Q: What chemical problem does this site on Lsr2, a nucleoid-associated protein from Actinomycetes, pose for a binder?

A: It sets aromatic and aliphatic side chains beside charged and polar ones, so a binder has to cover a greasy surface while leaving the neighbouring charges with either water or a partner.

Q: The target sequence is: MATVTRYEITDDIDGKPLDVDDLNVVDWSWRGVDYQFDTSTANLQRIESGRVPVSTLLTRSRRKGGRRQATTRRARSTAGVDTKQVREWARENGHDVSDRGRLPDHVVDAYLAR

The starting design, an 84-residue minibinder, is: SRRAERRAVAGARQRIRSAGEIYGPPFDPIIRLLDANPGASLEQLEEQLARLAARHPDNDDVVFLAMFLMRRIRIDMRALRRMQ

Predicted complex (target, then binder):
Amino acid sequence: MATVTRYEITDDIDGKPLDVDDLNVVDWSWRGVDYQFDTSTANLQRIESGRVPVSTLLTRSRRKGGRRQATTRRARSTAGVDTKQVREWARENGHDVSDRGRLPDHVVDAYLAR
Amino acid sequence: SRRAERRAVAGARQRIRSAGEIYGPPFDPIIRLLDANPGASLEQLEEQLARLAARHPDNDDVVFLAMFLMRRIRIDMRALRRMQ
């Protein structure tokens, strides 16, 4: 008798039963807030191909601890700099960034870790 | 290892291509770049995703998708560094 059939884990993305052997625990950040959801490999592929809008992911995710949210948001958006300063630093330090638009997370993270 | 890096690059290329097939025209420039540059590194793919997001700053779904694909590349790069 397979004991795996005795555990009911719910896929956060579609609400269906989720096989523990196919469980993906996904950590992600959006606009300074850390989130987490559990889903199947198939649903993760759907997300990675653009089939799941960000509004759905925000609705289906749980927020991770508020202490990190406040610190991360401040470090990414309020560390005494605007995006112009981050771009200038990024160009001087070999990062290729655009003159307009949203800064990539890896550039902001690198700037804050300087 | 060289083999693990080739697998990670192949995976990243396939995920970007699949996203372009579904999401459509905003991805056309990165798809053409993939076709023209079979030897592109993970770092180069990440840079191109960042440029994609920058071209469409008011489109949350494009920005999110580019960020999420970059997230997977960063995971792979960290894993490759640990093998070194």

How do they meet?

A: All structures and binding effects here are computed by a predictive model rather than measured. Binder helix 4 lies against the target's strand residues V26, W28, W30 and F37 and its helical residues I47, V54 and L57, with salt bridges to target R31 and E48. Binder helix 1 rests on target E48, S49 and R51.

Q: Each step mutates the binder and is compared with the current lead, initially the starting design. What does A19Q, in helix 1, do?

A: The modelled interface deteriorates sharply. A19 only grazes target S49, and with glutamine there is no reliable prediction of how the binder sits. The longer side chain may lack room against the target's helix. Alanine stays.

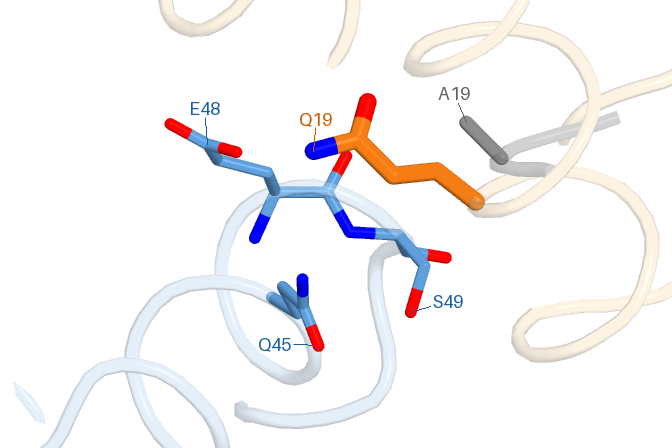
A19Q is laid onto the earlier pose, with the old side chain gray, the new one orange, and target Q45, E48 and S49 blue. The close-ups each come from a single predicted structure, whose polar contacts are dashed; some don't hold up in repeat predictions, and the text doesn't count them.

Q: What about R71Y, in helix 4?

A: This also brings a large deterioration and is dropped. R71 hydrogen-bonds to the backbone of target D27, whereas the tyrosine variant cannot be placed with confidence. A rigid ring may be a poor substitute for arginine's flexible reach and charged tip.

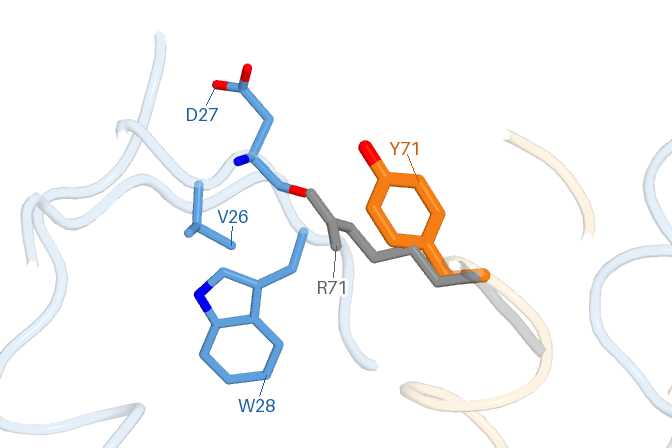
R71Y is overlaid on the earlier pose beside target V26, D27 and W28.

Q: And its neighbour, R72W?

A: The modelled interface deteriorates, so arginine is retained. R72 forms a salt bridge with target E48. Tryptophan has no charge to pair with that carboxylate, which may be why the variant's placement is uncertain.

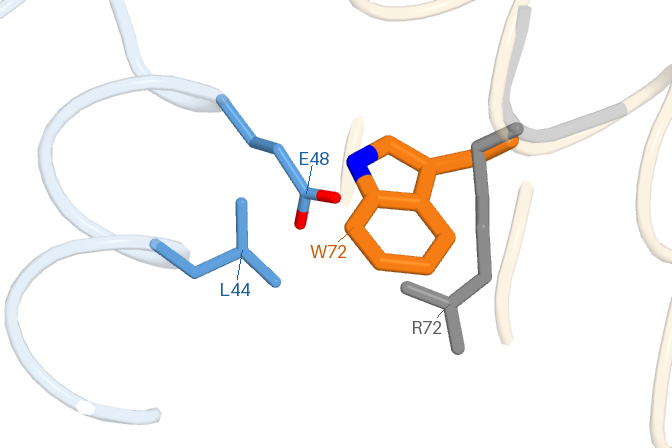
R72W is overlaid on the earlier pose near target L44 and E48.

Q: How does L69M, also in helix 4, fare?

A: The modelled interface improves greatly, and this becomes the current lead. Leucine and methionine both just brush target E48, while binder R15 gains packing against target S49. Unbranched methionine might let the helices settle differently, but the contacts do not explain so large a gain.

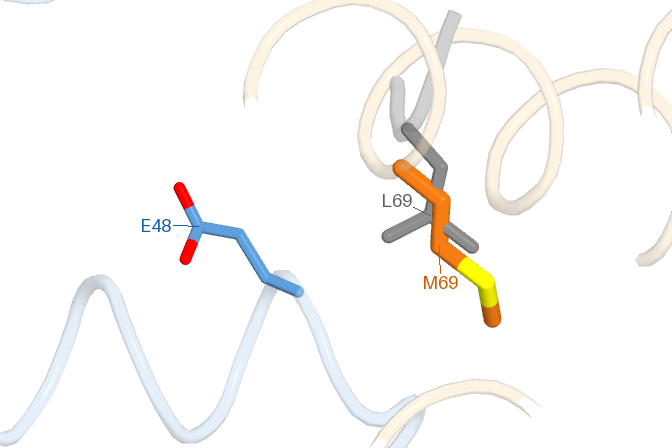
L69M is shown beside target E48.

Q: With M69 in place, what comes of D60E in the same helix?

A: The modelled interface deteriorates, and aspartate stays. D60 rests against target W30 and forms a salt bridge with target R31. Glutamate keeps both and adds packing on that arginine, but binder R71 loses a salt bridge that it makes to target E48 in the current lead. The extra methylene may shift the helix, at a cost further along it.

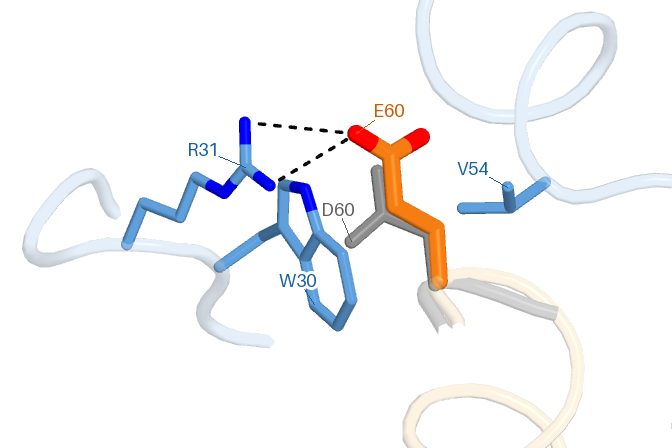
D60E is shown with target W30, R31 and V54, the old binder laid onto the new pose.

Q: Back in helix 1, what does A19G do?

A: It improves the modelled interface and is carried forward. Glycine, like alanine, hardly touches target S49, and binder R15 gives up its packing on that serine. Taken with the glutamine result, this suggests a tight spot that favors the smallest residue, even though glycine usually costs a helix some stability.

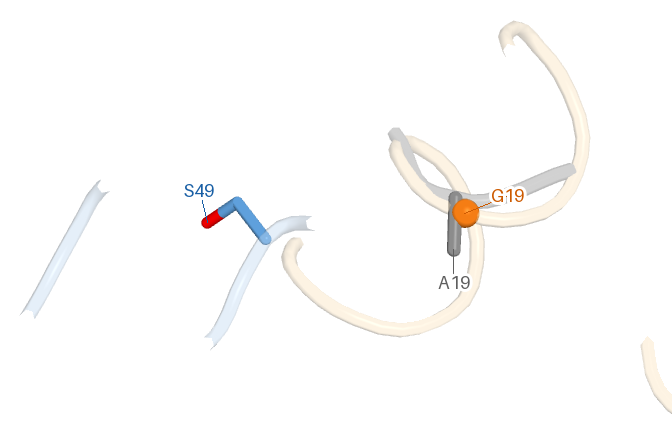
A19G is shown beside target S49, the old binder laid onto the new pose.

Q: What happens with F64V, in helix 4?

A: The modelled interface improves, so V64 joins M69 and G19 in the current lead. F64 contacts target W28, W30, I47, V54 and L57. Valine keeps target W28, W30 and V54, and binder D61 now packs against target V54 too. A compact hydrophobic residue may let the helix seat more comfortably, outweighing the lost reach.

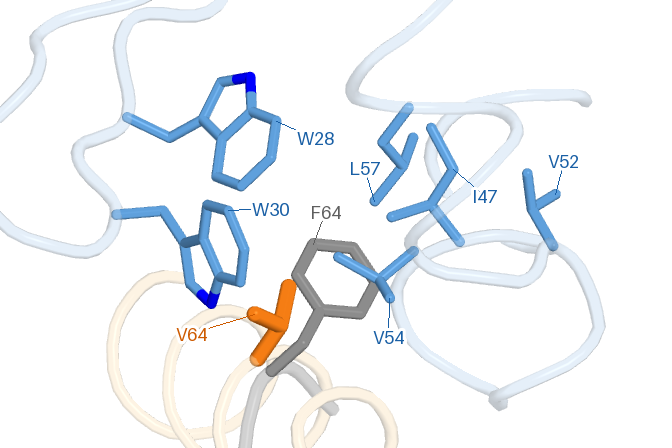
F64V is shown among target W28, W30, I47, V52, V54 and L57.

Q: And S18E, in helix 1?

A: The modelled interface is essentially unchanged, and serine stays. S18 packs against target S49 and hydrogen-bonds to its backbone and to target R51. Glutamate still packs and hydrogen-bonds with target S49, but loses the bond to target R51. An opposite charge nearby does not guarantee a salt bridge.

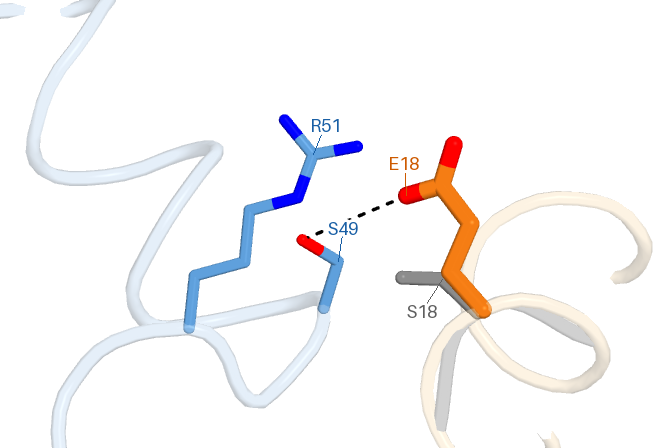
S18E is shown with target S49 and R51, the old binder laid onto the new pose.

Q: What does R71V do in helix 4?

A: The modelled interface deteriorates severely, and the mutation is discarded. In the current lead, R71 only skims target V25, V26, D27, L44 and E48, yet valine leaves no dependable arrangement of the pair. Since tyrosine also fares badly, a positive charge near those acidic residues may matter more than the light contacts suggest.

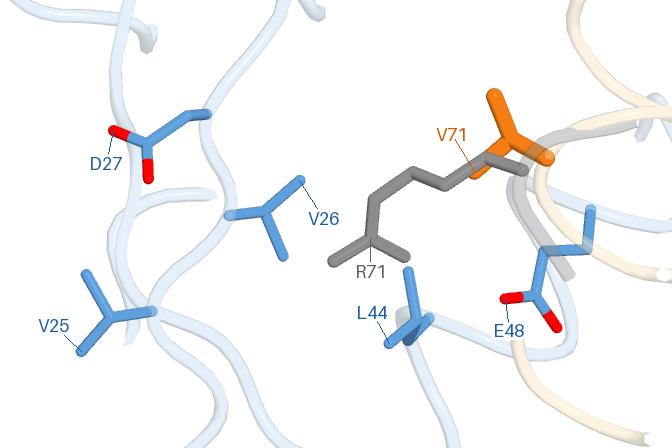
R71V is overlaid on the earlier pose near target V25, V26, D27, L44 and E48.

Q: How about F68R, one turn back along that helix?

A: There is a steep deterioration, so phenylalanine remains. F68 nestles among target V26, W28, F37, I47 and L57, while the arginine variant has no trustworthy placement. Burying a charge among these nonpolar side chains would probably strip away its water without supplying a partner.

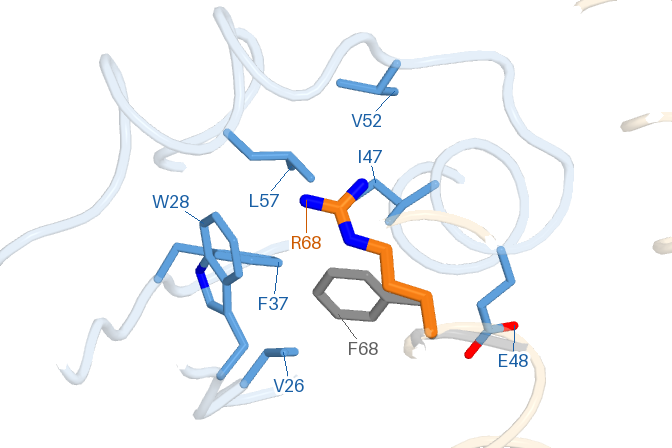
F68R is overlaid on the earlier pose among target residues including V26, W28, F37, I47 and L57.

Q: And arginine next door, M67R?

A: The modelled interface holds about level, and the current lead stands. M67 lies against target W28, whereas arginine lies against target W30. Arginine's long stem and flat tip can both rest on an indole ring, so one contact may compensate for the other.

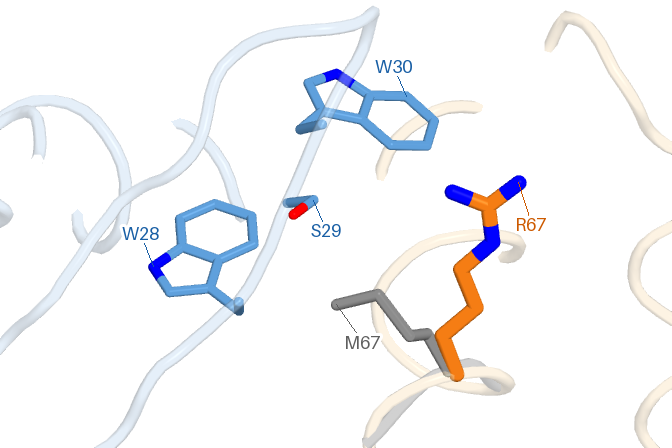
M67R is shown with target W28, S29 and W30.

Q: What follows from R15N, in helix 1?

A: Little changes in the modelled interface, and the mutation is not kept. R15 packs against target E48. Asparagine touches both target E48 and S49, and binder M69 packs more fully against that glutamate. The positive charge at binder position 15 therefore seems dispensable.

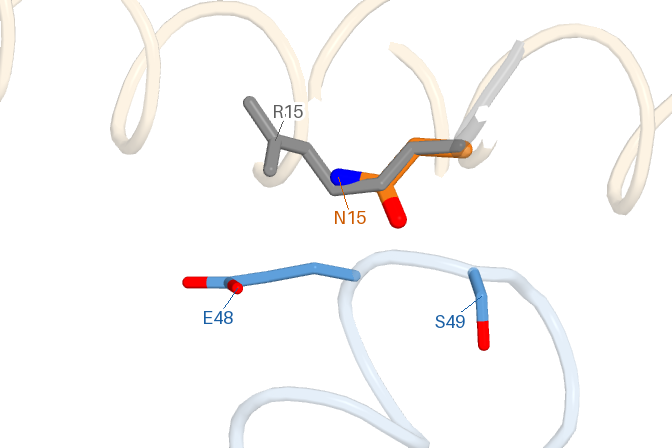
R15N is shown beside target E48 and S49.

Q: Does G20A, in the same helix, make a difference?

A: The modelled interface stays much the same, so G20 remains. Neither residue makes lasting contact with the target, and alanine's usual advantage in a helix brings no evident predicted gain.

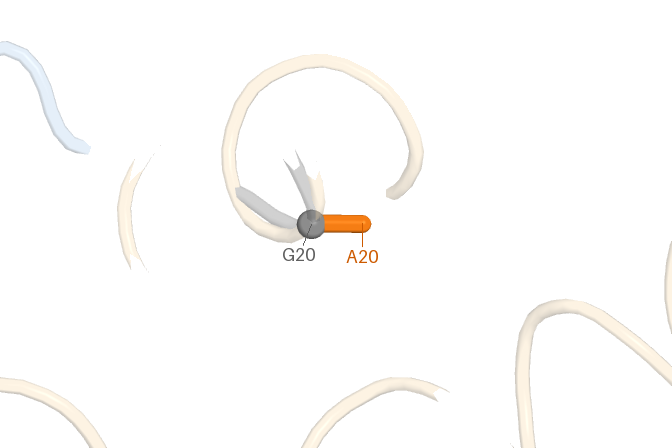
G20A is shown with the old binder laid onto the new pose and no target residue close enough to draw.

Q: What about V64W, in helix 4?

A: The modelled interface deteriorates heavily, and valine is kept. V64 fits against target W28, W30 and V54, but with tryptophan the binder's position becomes uncertain. Valine also outranks phenylalanine here, so limited room is a plausible explanation for both results.

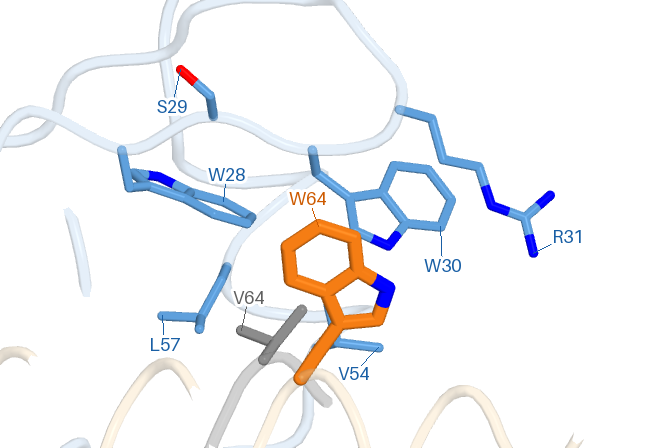
V64W is overlaid on the earlier pose among target residues including W28, W30, V54 and L57.

Q: How does R72M turn out, further along the helix?

A: It causes a large deterioration and is set aside. R72 both packs against target E48 and forms a salt bridge with it, while the methionine variant yields no convincing complex. Methionine is long and flexible but, like tryptophan, neutral, which points to charge as the important feature.

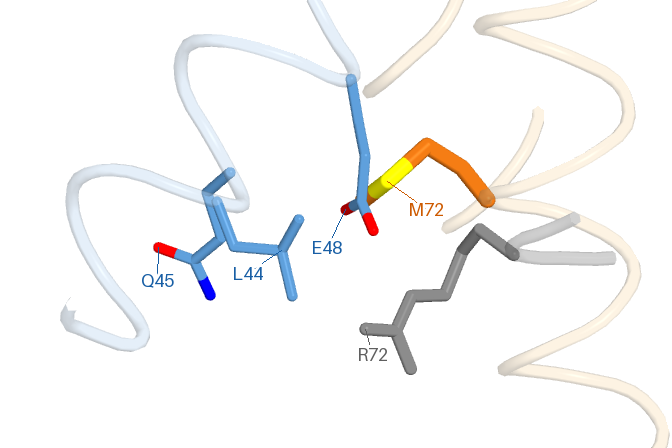
R72M is overlaid on the earlier pose near target L44, Q45 and E48.

Q: What does a step in helix 3, E46Y, do?

A: It leaves the modelled interface about where it is and is not adopted. Neither glutamate nor tyrosine consistently touches the target, which probably explains why trading a charge for a ring matters so little.

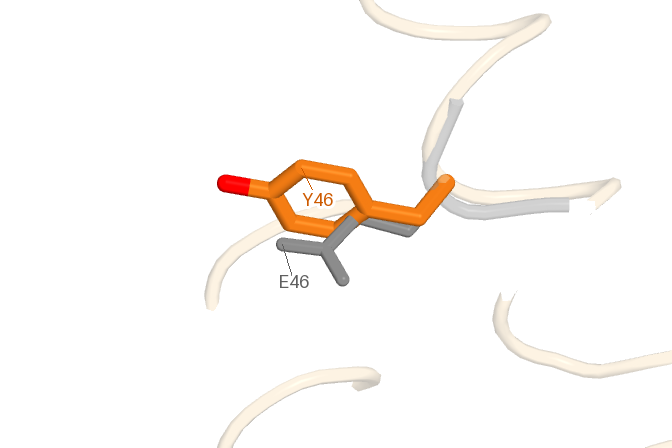
E46Y is shown with no target residue close enough to draw.

Q: And M67Y, in helix 4?

A: The modelled interface deteriorates greatly, so methionine stays. Both side chains rest on target W28, and binder F68 even gains contact with target E48, so the contacts do not account for the loss. Since arginine is tolerated, this position may prefer a flexible chain to a rigid ring.

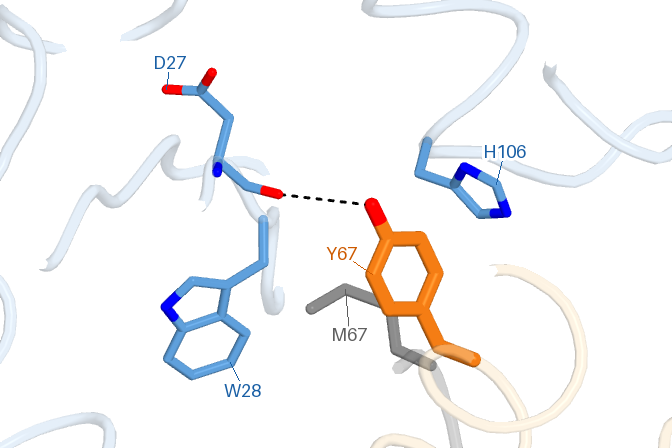
M67Y is shown with target D27, W28 and H106, the old binder laid onto the new pose.

Q: What is the effect of I22L, in helix 1?

A: The modelled interface is about as good as before, and isoleucine is retained. Both isomers cover target G50 and R51, so either shape seems to suit this loop. Binder Y23 gains a hydrogen bond to the backbone of target G50, without a clear overall benefit.

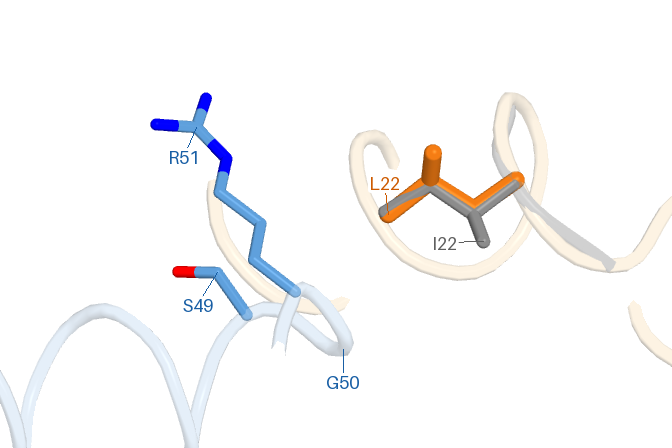
I22L is shown beside target S49, G50 and R51.

Q: Which design ranks highest overall?

A: The one carrying L69M, A19G and F64V. Its modelled interface improves greatly over the start and is predicted with confidence. Its sequence is: SRRAERRAVAGARQRIRSGGEIYGPPFDPIIRLLDANPGASLEQLEEQLARLAARHPDNDDVVVLAMFMMRRIRIDMRALRRMQ

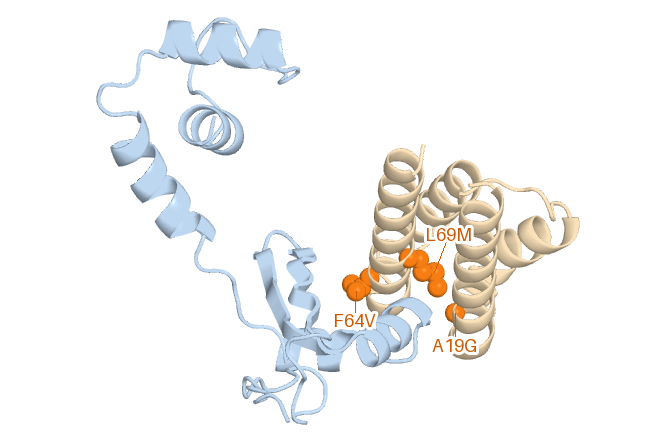
The whole final complex is shown with the target pale blue, the binder pale orange, and the side chains that differ from the start as orange spheres.

Q: So what does this target want from a binder?

A: The predictions favor a helix with a hydrophobic centre and charged flanks. Binder F68 supplies a ring for the pocket around target W28, F37 and I47, compact V64 meets target W28, W30 and V54, and flexible M67 lies alongside. On one flank, the binder's short acidic D60 pairs with target R31, and its D61 hydrogen-bonds to the backbone of target V54. On the other, arginine is favored at binder positions 71 and 72, near target D27 and E48. Methionine is preferred to leucine at binder position 69, for unclear reasons.

Helix 1 is predicted to do best with glycine at position 19, facing target S49, while binder positions 15, 18 and 22 tolerate the alternatives tried. In the binder, the predictions argue against bulk at 19 or 64, tyrosine at 67, a buried charge at 68, a longer acid at 60, and neutral replacements at 71 or 72.